User: The target is a DUF6504 domain-containing protein from unclassified Anaerolineae.

Target sequence: MTSVEYRELVTVVPLTCGKLPLEFTWRGRRHRVRSVESFHTETKSHRNGVIQRRFFRLRTASGMRCLLSQEVERETWHLEKVLINQGGVR

Starting nanobody, numbered sequentially along the chain: QVQLVESGGGLVQSGDSLRLSCTASGRTSSIFSMGWYRQAPGKRRELVADIFSDGGTNYADSVKGRFTISRDNTKDTVYLQMNSLKPEDTAVYYCNAVTWNPEDNYWGKGTQVTVSS

Predicted structure:
Amino acid sequence: MTSVEYRELVTVVPLTCGKLPLEFTWRGRRHRVRSVESFHTETKSHRNGVIQRRFFRLRTASGMRCLLSQEVERETWHLEKVLINQGGVR
Amino acid sequence: QVQLVESGGGLVQSGDSLRLSCTASGRTSSIFSMGWYRQAPGKRRELVADIFSDGGTNYADSVKGRFTISRDNTKDTVYLQMNSLKPEDTAVYYCNAVTWNPEDNYWGKGTQVTVSS
């Protein structure tokens, strides 16, 4: 699997209960989340506290597969990378 | 489908402890997170605590340090250990499960917790 790294800030509309991203806006375009394929939390200790990031691998309604991250304390989201399947016609 | 059954609610005095349990059944392998919400009369349902498939947890600020969410070895049962209970913790506590599909969201029937002063 090949990926393109972006690490760009995005705006997210969360699920009603606040657990999953429903939609994100990247480069002015809205992307609706169809499914979450995997999830993990990364926790780092720093002198001034704990930094927690949540990573969501997801598939959009348009078929894009990507990795979103949330910095929990700052409530900010980034599109980390877009995943590209090899072997298919583009 | 996922079904959720809560237990462990009751009437206790301020300062007491109580432990809630929620057991999931059905297609439990699809569960992304489980957790607890509560609703007091005249108030909106609010998150209390949840636990994600990777073991990560969240707590409402009002319960941090007093409540602990945990999960059994099978991952089908979650617990909410509630210590140092206050009258303001009085509510119906609902179990919630979310699957890998963002539109799949399941709720239990709720269990009453009443904390007298």

Reply: All structures and outcomes discussed here are computed predictions, not measurements.

User: True or false: Phe52Thr + Asn58Gly in the nanobody strengthens binding to the target.

Reply: False; predicted binding gets weaker. In CDR2, an aromatic ring gives way to a small polar group and an amide side chain disappears. Neither version has a reliable placement on the target, so contacts cannot explain the drop. The starting design remains the current lead.

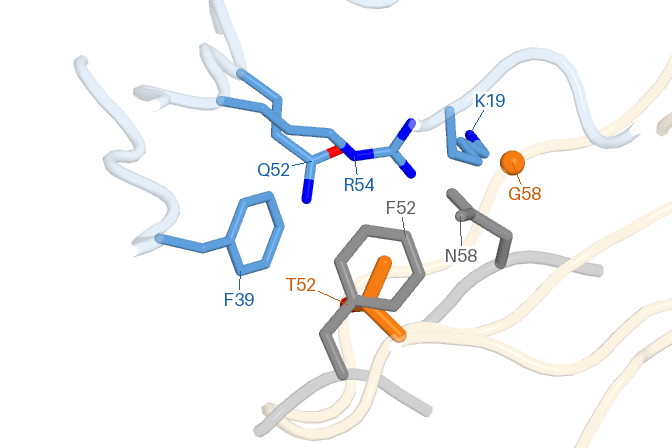
Phe52Thr + Asn58Gly, with old side chains gray, new ones orange, and target Lys19, Phe39, Gln52 and Arg54 blue. These views use one predicted model apiece and draw its polar contacts as dashes; some don't hold up in repeat predictions, and the text doesn't count them.

User: Suppose Ser33His + Trp100Tyr were present. Would this be a poorer binder?

Reply: Yes, it is predicted to be poorer. CDR1 gains a ring while CDR3 gets a smaller one. The binding geometry is still uncertain, and the two effects cannot be separated.

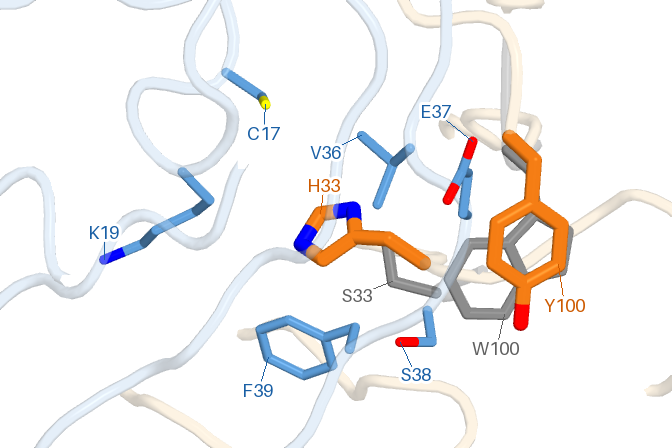
Ser33His + Trp100Tyr, with target Cys17, Lys19, Val36 and Phe39.

User: True or false: Phe32Tyr + Trp100Lys binds less tightly than the current lead.

Reply: True, it is expected to bind less tightly. The design adds a hydroxyl in CDR1 and replaces a broad CDR3 ring with a flexible, charged chain. Both make the loops more polar, but no dependable structure shows whether that is the cause.

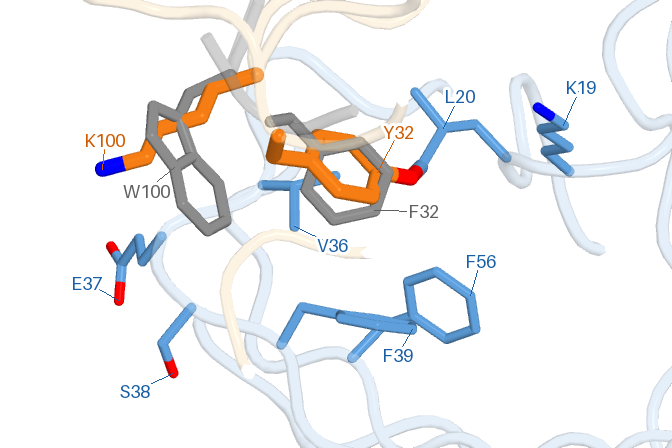
Phe32Tyr + Trp100Lys, with target Leu20, Val36, Phe39 and Phe56.

User: True or false: Ser33Phe strengthens binding.

Reply: False; computed binding weakens. This CDR1 position may have little room for a ring, though that is a guess while the nanobody's placement is unsettled.

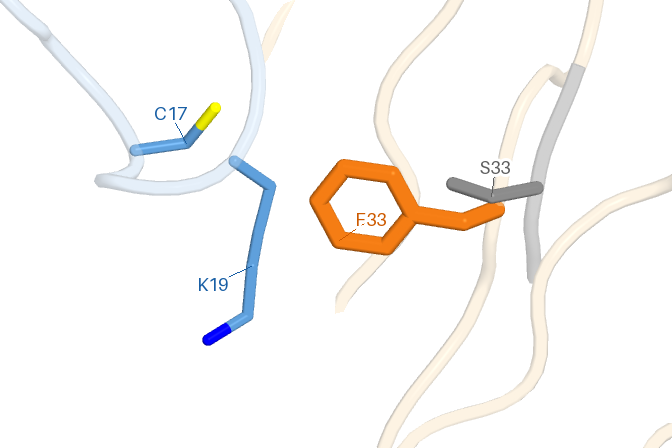
Ser33Phe, with target Cys17 and Lys19.

User: Would Asp54Tyr + Asn58Gly make a poorer binder?

Reply: Yes, a poorer one in the predictions. CDR2 trades a negative charge for an aromatic ring and gains a flexible glycine. There are no trustworthy contacts to interpret, and the starting design stays the current lead.

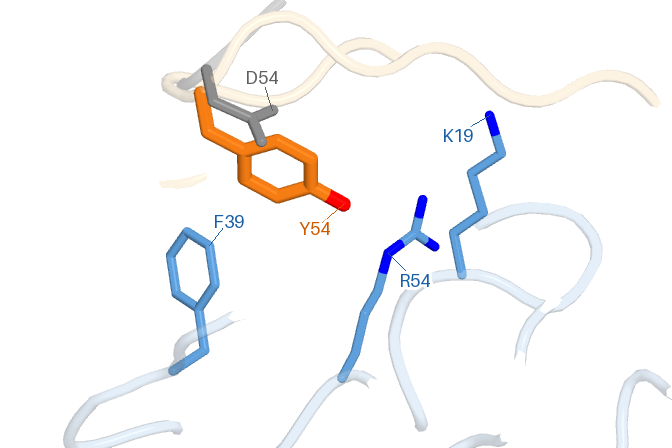
Asp54Tyr, with the old binder laid onto the new pose and target Lys19, Phe39 and Arg54.

User: True or false: Met34Val + Asn58Ser binds less tightly than the current lead.

Reply: False; it is predicted to bind more tightly and becomes the current lead. The nanobody now has a credible placement, with its CDR2 Ser58 hydrogen-bonding to target Arg54 and its CDR1 Val34 just grazing target Lys19. Serine's short hydroxyl side chain may suit the arginine, while valine may act by shaping the loop, but neither can be credited alone.

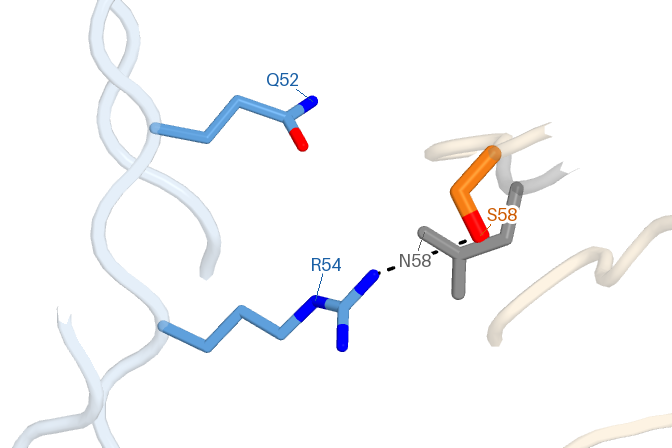
Asn58Ser, with target Gln52 and Arg54.

User: True or false: adding Asn105Ser strengthens binding.

Reply: True, modelled binding improves. In CDR3, Asn105 rested against target Cys17, whereas serine only brushes target Thr16 and Cys17. Binder Val98 now packs against target Thr16, and binder Pro102 gains a backbone hydrogen bond to it, although binder Ser58 loses its bond to target Arg54. The smaller side chain may let CDR3 settle more favorably. This design becomes the current lead.

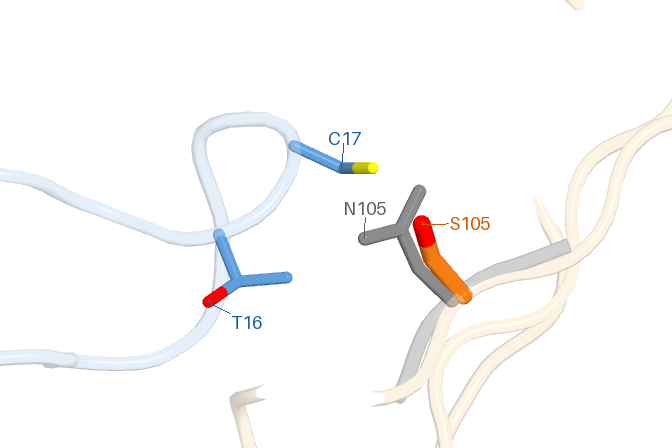
Asn105Ser, with target Thr16 and Cys17.

User: Suppose Pro102Ile + Glu103Gln were present. Would binding suffer?

Reply: No, it is predicted to be about as good as before. Isoleucine keeps proline's contacts with target Leu20 and Val33, exchanges target Leu22 for Pro21, and makes its backbone hydrogen bond to target Arg34 instead of Thr16. Neutral glutamine gives up the salt bridge to target Arg32.

Elsewhere, binder Phe32 gains packing against target Val36 and Phe56, while binder Asp50 loses its salt bridge to target Lys19. Gains and losses seem to cancel, and the changes are not kept.

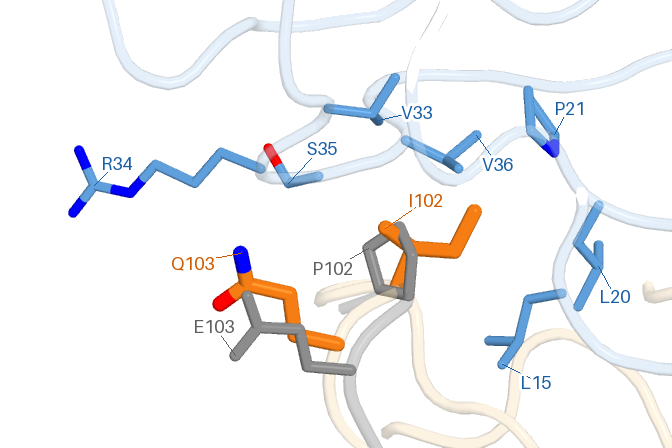
Pro102Ile + Glu103Gln, with target Leu20, Pro21, Val33 and Arg34.

User: True or false: Ser33Ala + Asp54Glu binds less tightly than the current lead.

Reply: True, far less tightly by prediction, with no reliable placement left. Binder Ser33 only grazed target Lys19, but binder Asp54 lay against target Phe39 and hydrogen-bonded to the backbone and side chain of target Thr41. Glutamate keeps the charge yet may reach too far for those bonds.

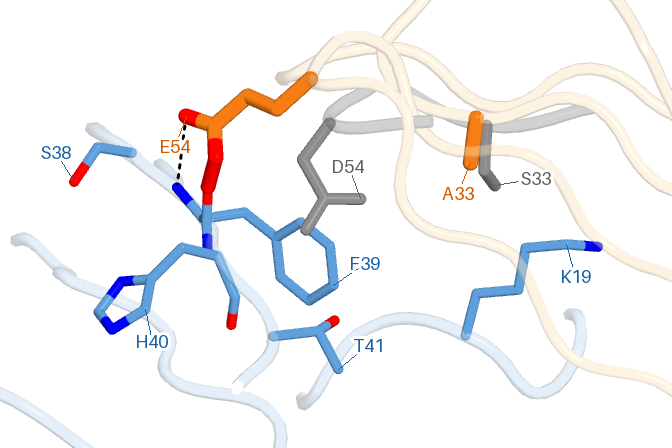
Ser33Ala + Asp54Glu, with target Lys19, Phe39, His40 and Thr41.

User: True or false: Phe32Tyr + Thr99Leu strengthens binding.

Reply: False; predicted binding gets much weaker and the arrangement becomes uncertain. Binder Phe32 sat against target Leu20 and Phe39, a nonpolar patch where burying a hydroxyl could be costly. Binder Thr99 hardly reached target Leu20, though leucine there might disturb CDR3. Either change could be responsible.

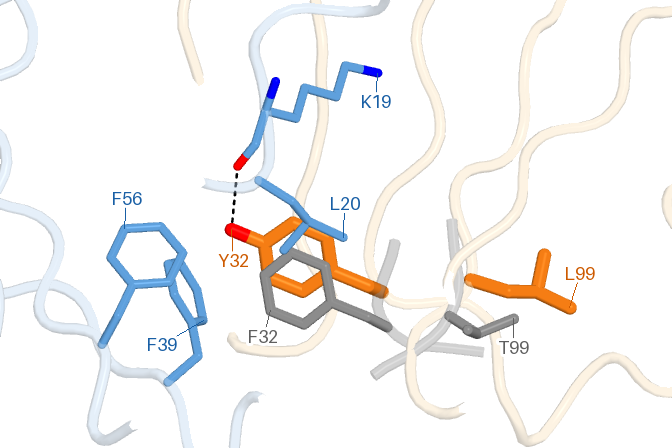
Phe32Tyr + Thr99Leu, with target Lys19, Leu20, Phe39 and Phe56.

User: Would Ser33Tyr + Asp54Thr make a poorer binder?

Reply: Yes, a far poorer one is expected, without a convincing fit. Tyrosine may crowd target Lys19, which serine only skimmed, and threonine lacks the carboxylate that suited target Thr41.

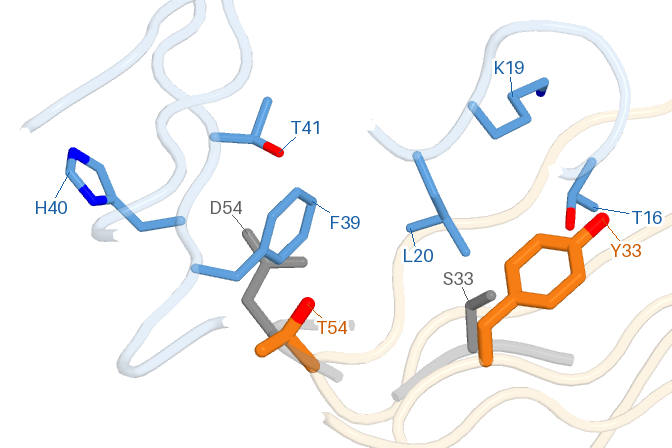
Ser33Tyr + Asp54Thr, with target Lys19, Leu20, Phe39 and Thr41.

User: True or false: Asp50Glu + Pro102Thr binds less tightly than the current lead.

Reply: True; computed binding is much weaker and the complex is poorly defined. Binder Asp50 formed a salt bridge with target Lys19, and binder Pro102 nestled against target Leu20, Leu22 and Val33. A longer acid could misalign the charge pair, while threonine puts a hydroxyl by a greasy surface and removes proline's rigidity.

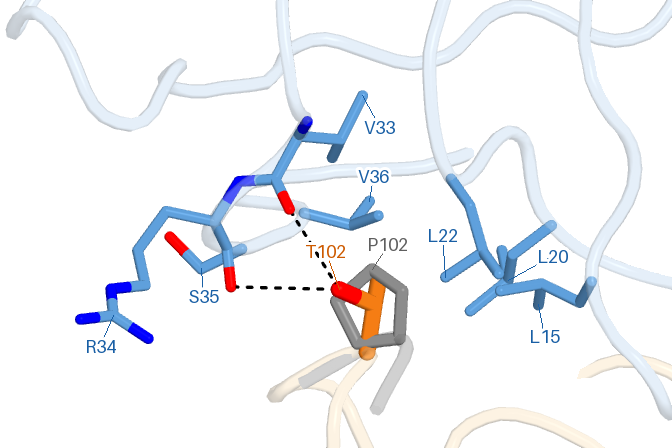
Pro102Thr, with target Leu20, Leu22, Val33 and Ser35.

User: True or false: Asn101Ser strengthens binding.

Reply: False; predicted binding falls sharply, and the placement is no longer dependable. Binder Asn101 made only glancing contact with target Arg34, so its contacts do not explain this. It may help hold CDR3 in shape.

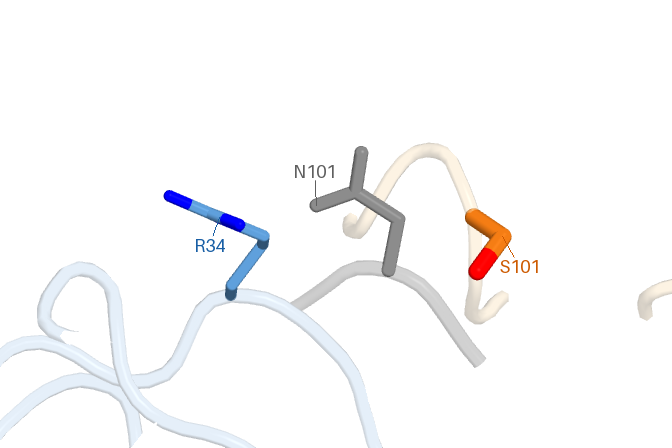
Asn101Ser, with target Arg34.

User: Suppose Asp54Glu were present alone. Would this be a poorer binder?

Reply: Yes, much poorer in the predictions. One extra methylene is enough to leave the binding geometry unresolved. Since the charge is unchanged, the hydrogen bonds to target Thr41 and the fit against target Phe39 probably depend on aspartate's shorter reach.

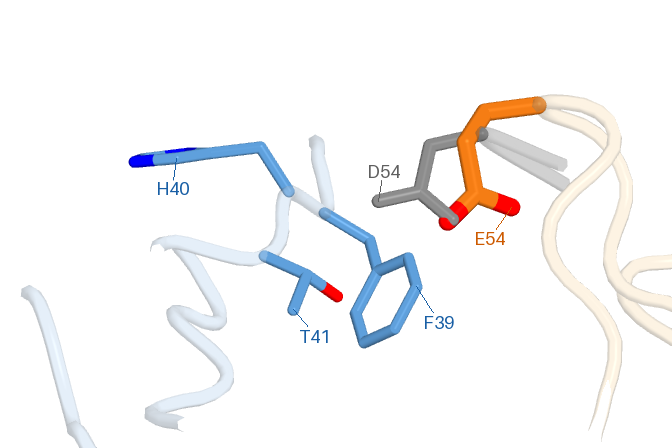
Asp54Glu, with target Phe39, His40 and Thr41.

User: True or false: Asp54Glu + Thr57Ile binds less tightly than the current lead.

Reply: True, it is modelled as binding far less tightly, again without a clear placement. Binder Thr57 only brushed target Gln52, and making it hydrophobic does not rescue the glutamate change.

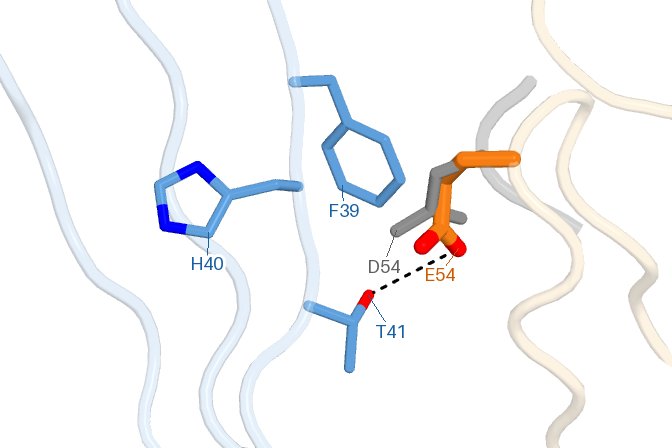
Asp54Glu in the paired design, with target Phe39, His40 and Thr41.

User: True or false: Phe32Asp + Ser105Leu strengthens binding.

Reply: False; expected binding is far weaker, and no reliable complex emerges. Aspartate would put a charge against target Leu20 and Phe39, where shedding its water is likely expensive. Leucine adds bulk near target Thr16 and Cys17, where a smaller residue had helped. Both may contribute.

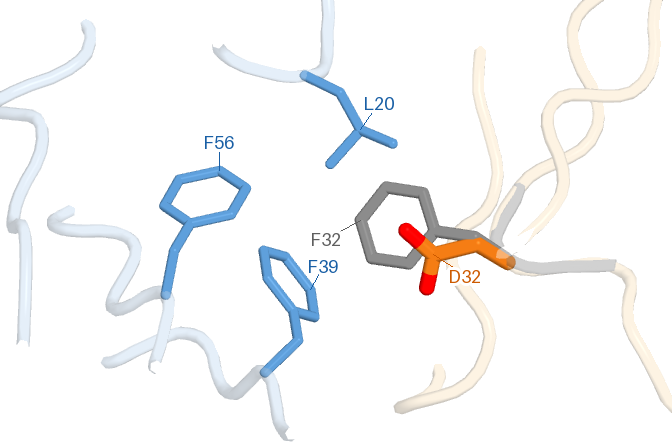
Phe32Asp, with the variant laid onto the earlier design's pose and target Leu20, Phe39 and Phe56.

User: Would Ser53Asp make a poorer binder?

Reply: Yes, it is predicted to be poorer. Binder Ser53 lightly touched target Phe39, while aspartate finds no consistent partner. In the binder's CDR3, Val98 loses its packing against target Thr16, and Pro102 loses its hydrogen bond to that residue and its contact with target Leu22. A new charge beside binder Asp54 may shift how the whole nanobody sits.

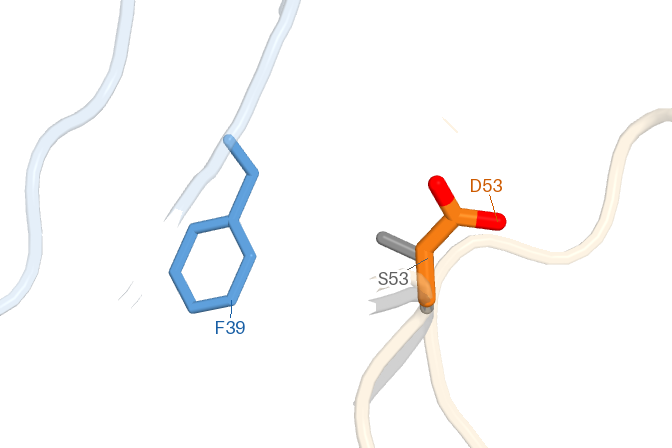
Ser53Asp, with target Phe39.

User: True or false: Phe32Leu + Phe52Trp binds less tightly than the current lead.

Reply: False; it is predicted to bind far more tightly and becomes the current lead. Leucine keeps the contacts with target Leu20 and Phe39 and adds target Val36. Tryptophan retains target Lys19, Phe39 and Arg54 and extends to target Leu20 and Phe56. Its broad ring plausibly suits both the nonpolar residues and the neighboring positive charges.

Binder Ser33 also gains a hydrogen bond to target Lys19, binder Asp50 a salt bridge to target Arg54, and binder Asp54 packing against target Thr41. Some packing is lost, between binder Asp50 and target Lys19 and between binder Val98 and target Thr16. Neither change appears alone, so the credit belongs to the pair.

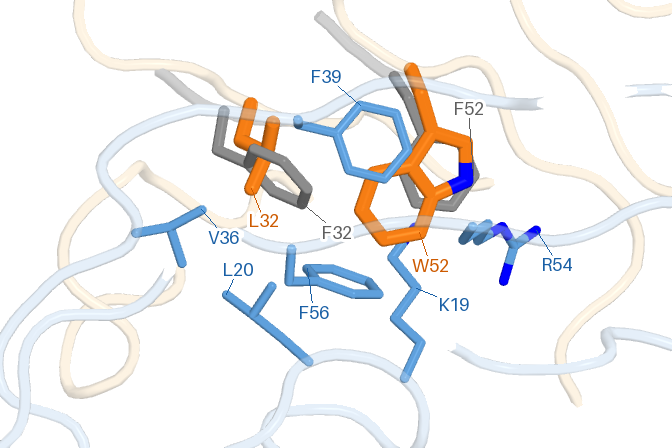
Phe32Leu + Phe52Trp, with target Lys19, Leu20, Val36, Phe39, Arg54 and Phe56.

User: True or false: adding Ser33Arg strengthens binding.

Reply: False; modelled binding gets much weaker. Arginine lies against target Lys19 without serine's hydrogen bond, and binder Asp50 loses its salt bridge to that lysine. Packing also disappears between binder Asp54 and target Thr41, and between binder Asn96 and target Cys17. A long, positive side chain probably crowds and repels the lysine, and the change is not kept.

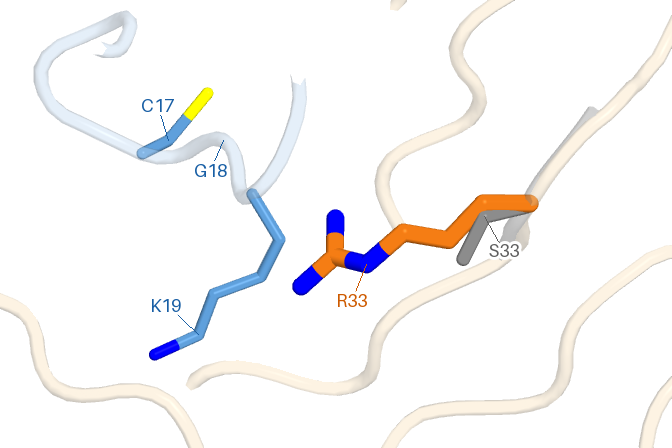
Ser33Arg, with target Cys17, Gly18 and Lys19.

User: Which design is best overall?

Reply: The one carrying Phe32Leu + Met34Val + Phe52Trp + Asn58Ser + Asn105Ser. It is predicted to bind far better than the start, with a confidently modelled interface.

Final sequence: QVQLVESGGGLVQSGDSLRLSCTASGRTSSILSVGWYRQAPGKRRELVADIWSDGGTSYADSVKGRFTISRDNTKDTVYLQMNSLKPEDTAVYYCNAVTWNPEDSYWGKGTQVTVSS

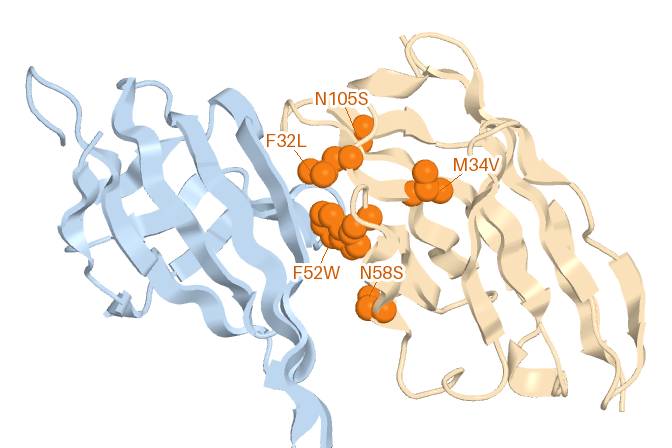
The final complex, with the target pale blue, the binder pale orange and side chains that differ from the start as orange spheres.

User: What does this target want from a binder?

Reply: The predictions favor nonpolar cover for target Leu20, Val36, Phe39 and Phe56, supplied by binder Leu32 and the large ring of Trp52. In CDR3, Val98, Trp100 and Pro102 extend that cover, with backbone hydrogen bonds from Trp100 to target Val36 and from Pro102 to target Thr16. Binder Tyr37, Asn96 and Trp107 gather around target Cys17.

Around this patch they favor short polar side chains. Binder Asp50 pairs with target Lys19 and Arg54, binder Ser33 hydrogen-bonds to the lysine, and binder Ser58 again bonds to the arginine in the final complex. Binder Asp54 holds target Thr41. Farther out, binder Glu103 and Lys64 form salt bridges with target Arg32 and Glu73, respectively. Binder Asn101 and a small residue at 105 are also preferred, despite little direct contact.

The predictions disfavor bulk or positive charge at binder position 33, aspartate at 53 and a longer acid at 54. More polar residues at binder position 32 also fare poorly, though that evidence comes only from paired changes.